# Side-chain choices in a minibinder against pantothenate kinase

The target is pantothenate kinase from Rhodobacterales, the enzyme that begins coenzyme A synthesis. The site spans helices, loops and a short stretch of strand, mixing hydrophobic and charged side chains.

Target sequence: MTSISVEQLAKEITDRATGDGRFVVAVAGPPGAGKSTLSEALVDRLGDIAAVLPMDGFHMDNADLIELGLLPRKGAPETFHAEAFGKLLSDVRTQDTVDYPTFDRSMDRTVPNGGRIEPTTRIIVAEGNYLLLKDKPWDQLASMFDMTVLLEVPRDVLETRLIQRWLDHGMSEADAIARARGNDMVNVDTVINRSGTPDFRVGEVG

Starting minibinder, 79 residues: SMKKVRVELNHEGETYIADITSDNIDEIMWQLYAFFSERVSPDVLRKTILLILKGLEENRLKSDEIVININEEDLAKVN

Predicted complex (target, then binder):
Amino acid sequence: MTSISVEQLAKEITDRATGDGRFVVAVAGPPGAGKSTLSEALVDRLGDIAAVLPMDGFHMDNADLIELGLLPRKGAPETFHAEAFGKLLSDVRTQDTVDYPTFDRSMDRTVPNGGRIEPTTRIIVAEGNYLLLKDKPWDQLASMFDMTVLLEVPRDVLETRLIQRWLDHGMSEADAIARARGNDMVNVDTVINRSGTPDFRVGEVG
Amino acid sequence: SMKKVRVELNHEGETYIADITSDNIDEIMWQLYAFFSERVSPDVLRKTILLILKGLEENRLKSDEIVININEEDLAKVN
């Protein structure tokens, strides 16, 4: 499958989003791939009828992760409320206004009803690591998208970016490598190896 | 902004001290989890990390230097 540009992708969305209902695009890809950058670029080109719906507000909060013994795996598929995200995708098809949780990075926690899909929104760019994952419970989401996009970035580039992220936060080189390789790259490999075939692939965006 | 976090755990006659400096709460929690996971039982680990999370949430907007002291009484209060 040949990589598609952001401009070509926006055109494909516009050409296909011709009905009276909402058009839902999945933008998936491993951590560090630039999903947010792509999603914002798409919405900028599509205009006011489009909005980003990020998955990150469906992440389990730290207290829950600690109780489940999952804090070391933060960001893994099992640390998200995937079924609740599926419910939200169903709601955007049937309700004019939909509130959704967002993630506050400064507080490192979710904010209930932090975001909203407005009645004027016709194109929804759903963004998340695991939207195309073939494993349960994520496998139920595939039927909820009108179009699917997977960001592809070389594994070694992702590793470098993820290590650098931890270095930028003040970790030693050894700790940054251990954190990236012990958790982040496991999540990267899950997306690369266990995602279904997308309608379109987008190469490195930044 | 960089936070300096010191956690002291007094448990079963031992004193465990961790000092972390970071501008990222997720990194602070990860490093503290790794530190205590090597030193205490899983049940004590869970209780300790929950108390640390509470302490960080209560203080992170108020100070750049955060001290969290945990003793047996504190651990006993966690369900």
């Amino acid at each position: 499958m040949t990589s598609i540009s952001v401009e070509q992708l926006a055109k494909e969305i516009t050409d296909r989003a011709t009905g009276d209902g909402r058009f839902v695009v999945a933008v998936a890809g491993p951590p560090g791939a630039g999903k947010s950058t792509l999603s914002e670029a798409l919405v900028d080109r599509l205009g006011d009828i489009a909005a980003v719906l990020p998955m990150d507000g469906f992440h389990m909060d730290n207290a829950d992760l600690i109780e489940l013994g999952l804090l070391p795996r933060k960001g893994a598929p099992e640390t998200f409320h995937a079924e609740a995200f599926g419910k939200l995708l169903s709601d955007v098809r049937t309700q004019d206004t939909v509130d959704y949780p967002t993630f506050d990075r400064s507080m490192d926690r979710t904010v209930p009803n932090g975001g909203r899909i407005e009645p004027t929104t016709r194109i929804i760019v759903a963004e998340g690591n695991y939207l195309l994952l073939k494993d349960k419970p994520w496998d139920q989401l595939a039927s909820m998208f009108d179009m699917t996009v997977l960001l592809e970035v070389p594994r070694d580039v992702l590793e470098t970016r993820l290590i650098q992220r931890w270095l930028d936060h003040g970790m030693s080189e050894a700790d940054a490598i251990a954190r990236a390789r012990g958790n982040d790259m496991v999540n990267v490999d899950t997306v690369i190896n266990r995602s279904g075939t997308p309608d379109f692939r987008v190469g490195e965006v930044g | 902004s960089m936070k300096k976090v010191r956690v002291e755990l007094n448990h079963e006659g031992e004193t465990y001290i961790a000092d972390i400096t970071s501008d990222n709460i997720d990194e602070i929690m990860w490093q503290l989890y790794a530190f205590f996971s090597e030193r205490v039982s899983p049940d004590v680990l869970r209780k300790t990390i929950l108390l640390i999370l509470k302490g960080l949430e209560e203080n992170r907007l108020k100070s750049d230097e955060i001290v969290i002291n945990i003793n047996e009484e504190d651990l006993a209060k966690v369900n």

All structures and effects here come from computational prediction, and none has been confirmed by experiment. Each round makes one substitution in the best design so far, initially the starting sequence.

## Round 1: E57V

Glu57, on the binder's second helix, forms a salt bridge with target Arg109. With valine there, predicted affinity falls sharply, so glutamate stays. Val57 finds no lasting partner, and a new hydrogen bond from binder Arg60 to the backbone of target Ser106 apparently cannot replace the charge pair.

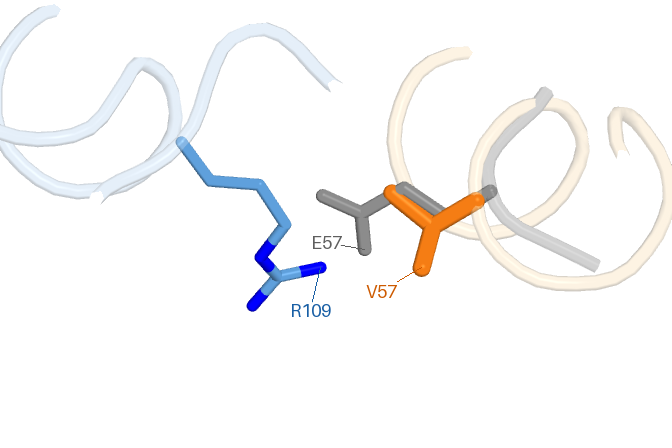
E57V beside target Arg109, with the old side chain gray, the new one orange and the target's residues blue. Only one of the repeated predictions is pictured each time, with dashes for its possible hydrogen bonds; the text follows the consensus of the predictions, so the two can differ.

## Round 2: Q31E

Gln31, on the binder's first helix, only grazes target Met171 and Asp175. Glutamate comes out behind in the prediction and is dropped. Though similar in shape to glutamine, it brings a negative charge close to Asp175, so repulsion may contribute.

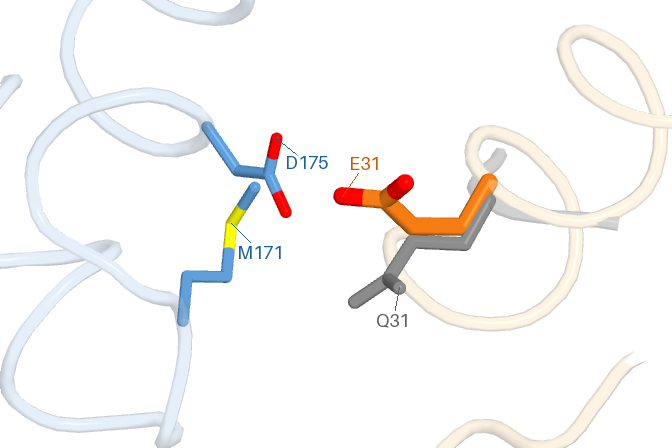
Q31E with target Met171 and Asp175.

## Round 3: L50K

In the binder's second helix, Leu50 rests against target Ala63 and Ile66. Lysine is predicted to diminish binding, and leucine remains.

Lys50 keeps Ile66 and forms a salt bridge with target Glu67, but leaves Ala63. Binder Glu27 also pairs with target Arg179. The cost of placing a charge on a hydrophobic patch probably outweighs both new bridges.

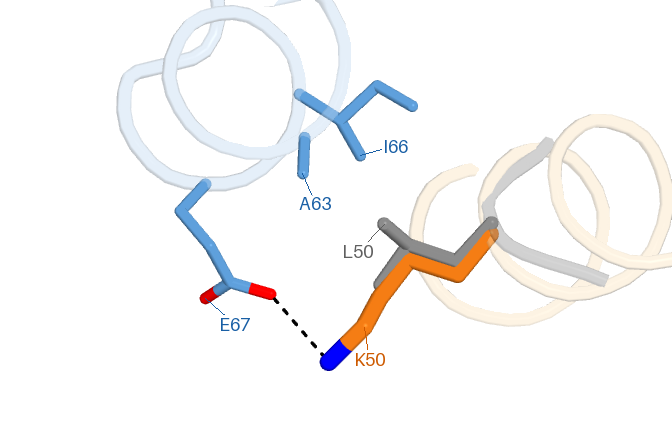
L50K with target Ala63, Ile66 and Glu67.

## Round 4: D23L

Asp23, in a binder loop, hydrogen-bonds to target His169. The leucine variant is less likely to bind, by the model, and is set aside. Leu23 merely brushes target His169 and Gly170, and its side chain cannot hydrogen-bond, which likely explains the loss.

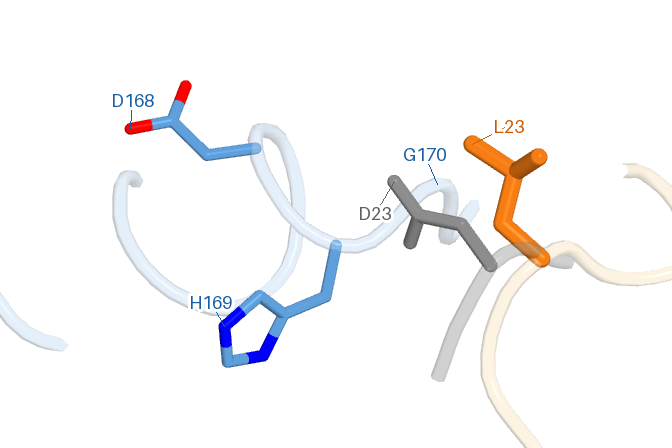
D23L with target Asp168, His169 and Gly170.

## Round 5: Q31M

Methionine now replaces binder Gln31, which lightly touches target Met171 and Asp175. The result is a poorer predicted binder, so Gln31 stays.

Met31 only skims Asp175, while binder Arg60 gains a hydrogen bond to the backbone of target Ser106. Repulsion cannot explain both substitutions at position 31, so perhaps this spot prefers a neutral, polar side chain.

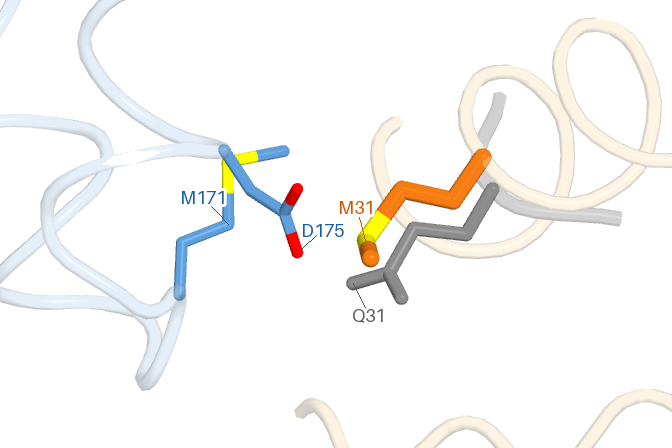
Q31M with target Met171 and Asp175.

## Round 6: R46E

Arg46, on the binder's second helix, lies against target Glu67 and forms a salt bridge with it. Reversing the charge is predicted to diminish binding greatly, and arginine is retained.

Glu46 hardly reaches target Ile66 and Glu67. Trading an attractive pair for two acids is the likely cause, and a new contact between binder Leu61 and target Met107 does not compensate.

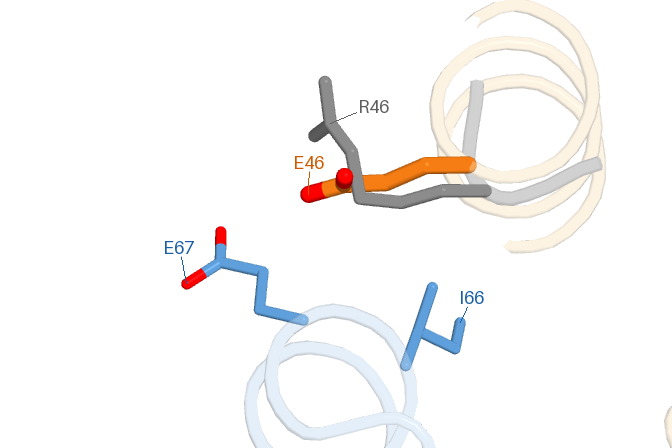
R46E with target Ile66 and Glu67.

## Round 7: N69K

Asn69, on the binder's third strand, has no stable contact with the target. Predicted affinity is about the same with lysine, which is not adopted. Lys69 finds no partner either, as expected for a position outside the interface.

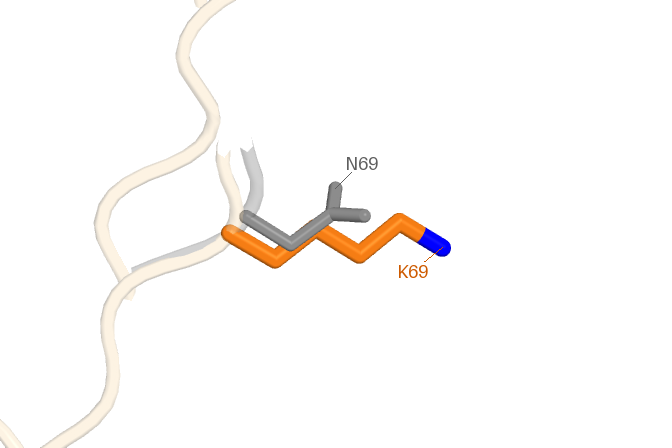
N69K, with no target residue close enough to be drawn.

## Round 8: L50M

This substitution puts methionine in place of binder Leu50, over target Ala63 and Ile66. The two come out level in the prediction, so leucine stays. Met50 holds both contacts and also reaches target Glu67. Its reach resembles lysine's, which suggests that charge was the difficulty in round 3.

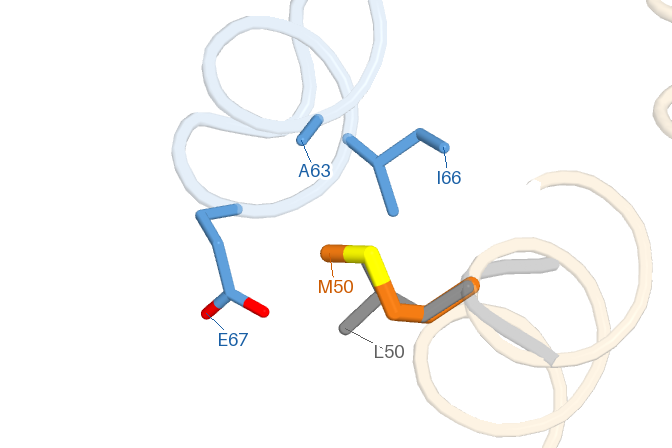
L50M with target Ala63, Ile66 and Glu67.

## Round 9: I49L

Ile49, on the binder's second helix, sits against target Ile66. Predicted affinity rises sharply with leucine, and this becomes the best design so far.

Leu49 still contacts Ile66. Elsewhere, binder Arg46 gains contact with Ile66 as binder Leu53 loses it. Binder Ile25 now touches target Met107, while binder Arg60 gives up its hydrogen bond to that residue's backbone.

These exchanges do not clearly explain so large a gain. Leucine branches farther from the backbone than isoleucine and generally suits helices better, so it may let this helix settle more comfortably against the target.

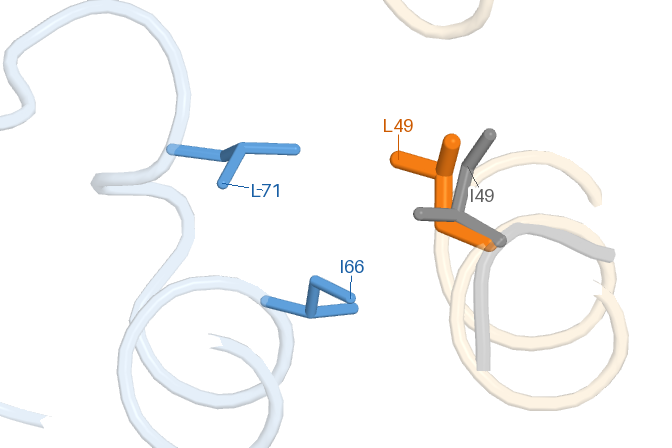
I49L with target Ile66 and Leu71.

## Round 10: M2L

Met2, near the binder's N-terminus, makes no persistent target contact. Leucine leaves predicted binding essentially unchanged and is not carried forward. Leu2 is equally unengaged, and the contact between binder Ile25 and target Met107 disappears at no evident cost.

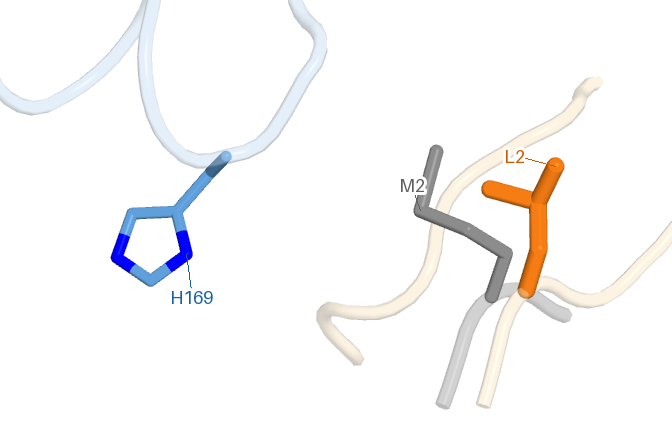
M2L with target His169.

## Round 11: R46Y

Binder Arg46 now lies along target Ile66 and Glu67, keeping its salt bridge to the latter. Tyrosine comes out far behind in the prediction and is discarded.

Tyr46 touches both residues but cannot form the bridge. Together with R46E, this suggests that the position needs positive charge and that filling the space is not enough.

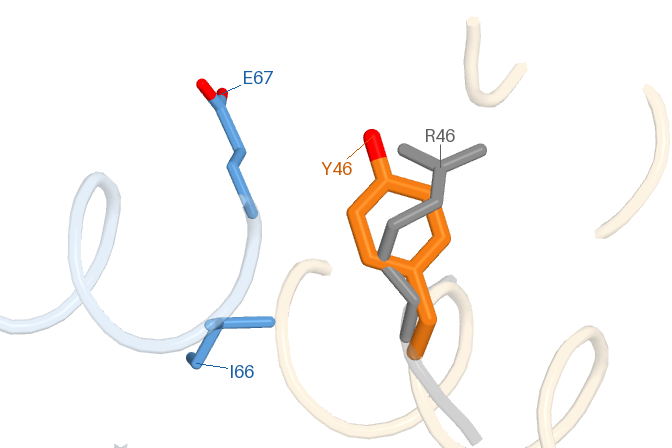
R46Y with target Ile66 and Glu67.

## Round 12: E27A

Glu27, on the binder's first helix, leans on target Met171. Alanine is predicted to boost binding, so it joins I49L in the best design so far.

Ala27 nestles against target Trp166 as well as Met171. Binder Asp26 also reaches Trp166 and binder Gln31 settles onto Met171, although binder Asn24 loses its hydrogen bond to target His169. A small, helix-friendly side chain probably fits this nonpolar patch better than a carboxylate, letting its neighbors approach.

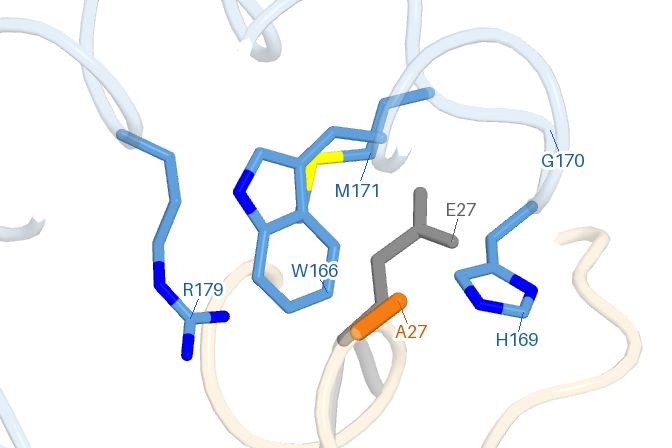
E27A with target Trp166, His169, Gly170, Met171 and Arg179.

## Round 13: I25L

At the start of the binder's first helix, Ile25 contacts target Met107 and Asp108. The leucine variant is about as likely to bind, by the model, so isoleucine remains.

Leu25 keeps only Asp108, and binder Asp26 loses touch with target Trp166. The same swap mattered greatly at position 49, so its value seems to depend on the surroundings.

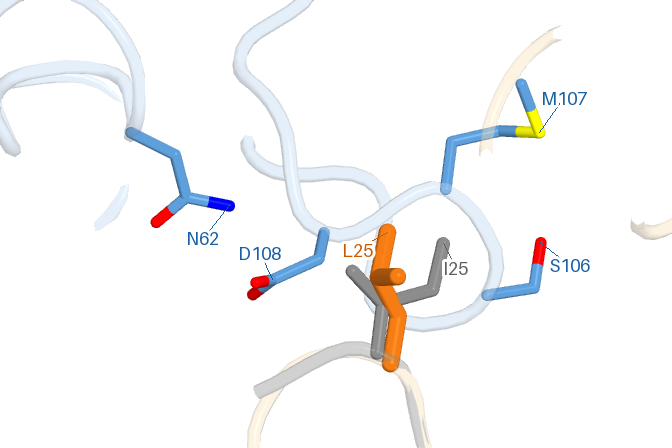
I25L with target Asn62, Ser106, Met107 and Asp108.

## Round 14: Y33W

Tyr33, on the binder's first helix, covers target Leu71 and Pro72. Predicted affinity holds steady with tryptophan, and tyrosine is kept. Trp33 contacts only Pro72, so an aromatic ring against that proline may be sufficient.

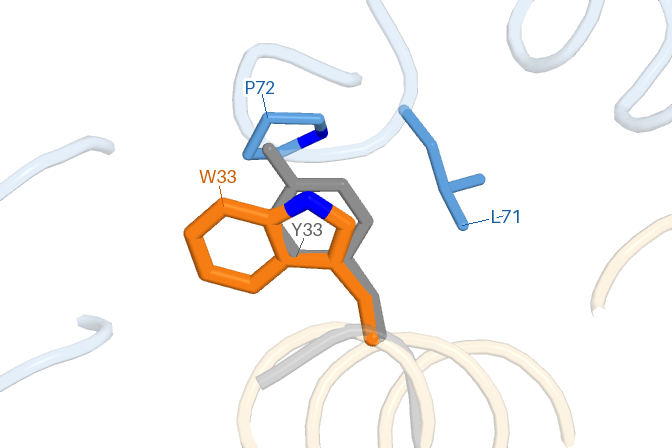
Y33W with target Leu71 and Pro72.

## Round 15: N24S

Binder loop residue Asn24 rests on target His169. Serine makes no real difference to predicted binding and is not retained. Ser24 preserves the contact, suggesting that a smaller polar group serves equally well, even though binder Met29 parts from target Leu71.

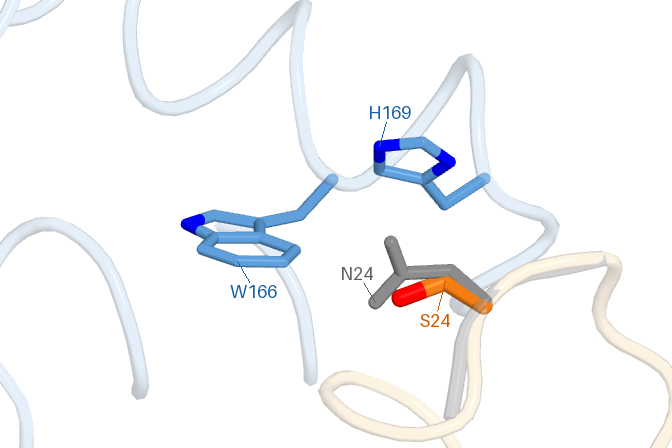
N24S with target Trp166 and His169.

## Round 16: D26T

Asp26, on the binder's first helix, touches target Lys74 and Trp166, forms salt bridges with target Lys74 and Arg179, and sits near the like charge of target Asp108. Threonine comes out roughly even in the prediction, so aspartate stays.

Thr26 keeps Trp166 and hydrogen-bonds to Lys74 and Asp108. Those bonds, plus relief from repulsion, plausibly offset the lost bridges.

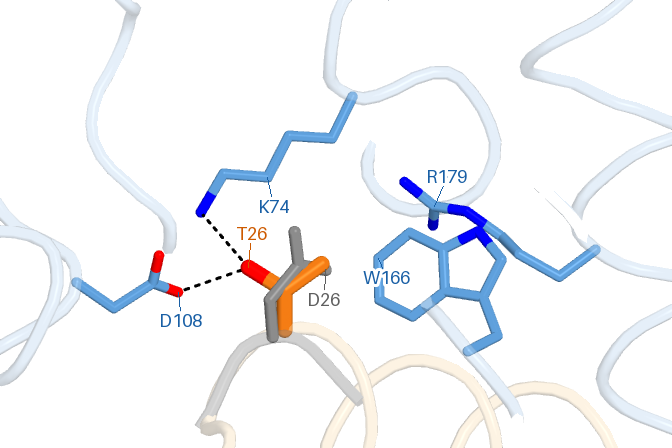
D26T with target Lys74, Asp108, Trp166 and Arg179.

## Round 17: N24Q

Here binder Asn24, lying against target His169, is lengthened to glutamine. The variant is a comparable predicted binder and is not adopted. Gln24 makes the same contact, so side-chain length appears to matter little among these polar residues.

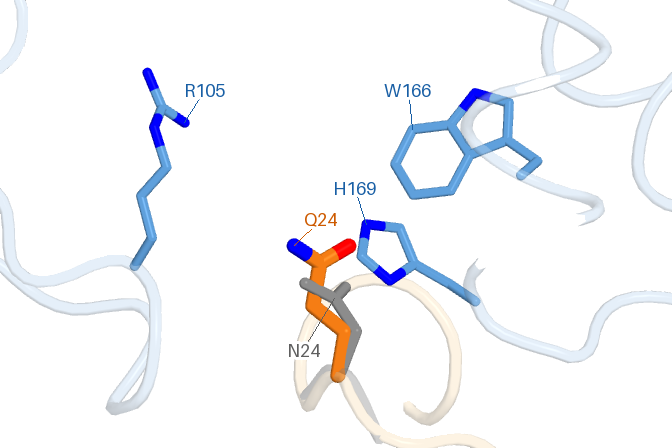
N24Q with target Arg105, Trp166 and His169.

## Round 18: L50V

Valine shortens binder Leu50, which contacts target Ala63 and Ile66. Predicted affinity scarcely moves, and leucine is kept.

Val50 only grazes target Ile66 and Glu67, but binder Leu53 regains Ile66, which may compensate. Binder Asp26 also loses its salt bridge to target Lys74. Position 50 seems more tolerant of a change in size than of lysine's charge.

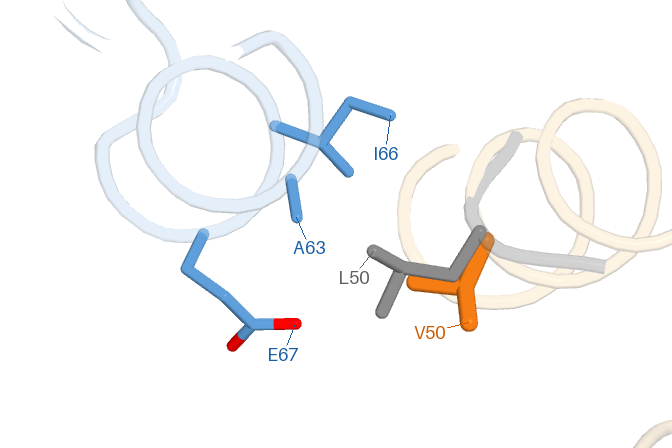
L50V with target Ala63, Ile66 and Glu67.

## The best design and what the target wants

The best design overall carries I49L and E27A. It is a far better predicted binder than the start, with a confidently modelled interface.

Final sequence: SMKKVRVELNHEGETYIADITSDNIDAIMWQLYAFFSERVSPDVLRKTLLLILKGLEENRLKSDEIVININEEDLAKVN

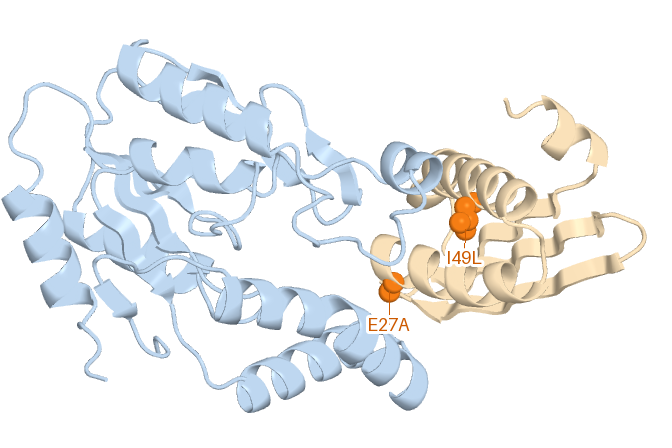
The final complex, with the target pale blue, the binder pale orange and the side chains from I49L and E27A as orange spheres.

On the binder's second helix, the predictions favor hydrophobic packing flanked by complementary charges. That means leucine at 49 against target Ile66, a nonpolar residue at 50, and arginine at 46 facing target Glu67. They also strongly favor glutamate over valine at 57, although its starting salt bridge to target Arg109 is not seen in the final model.

On the binder's first helix and the preceding loop, they favor alanine at 27 against target Trp166 and Met171, a hydrogen-bonding aspartate at 23 for target His169, and glutamine at 31. Binder Ser22, Met29, Trp30, Leu53 and Arg60 also make contacts but were never varied. There is latitude for other polar residues at 24, leucine at 25, threonine at 26 and tryptophan at 33.

By the model, the things to avoid are removing the positive charge at binder position 46, making 23 or 57 hydrophobic, putting lysine at 50 or glutamate at 27, and replacing Gln31 with glutamate or methionine.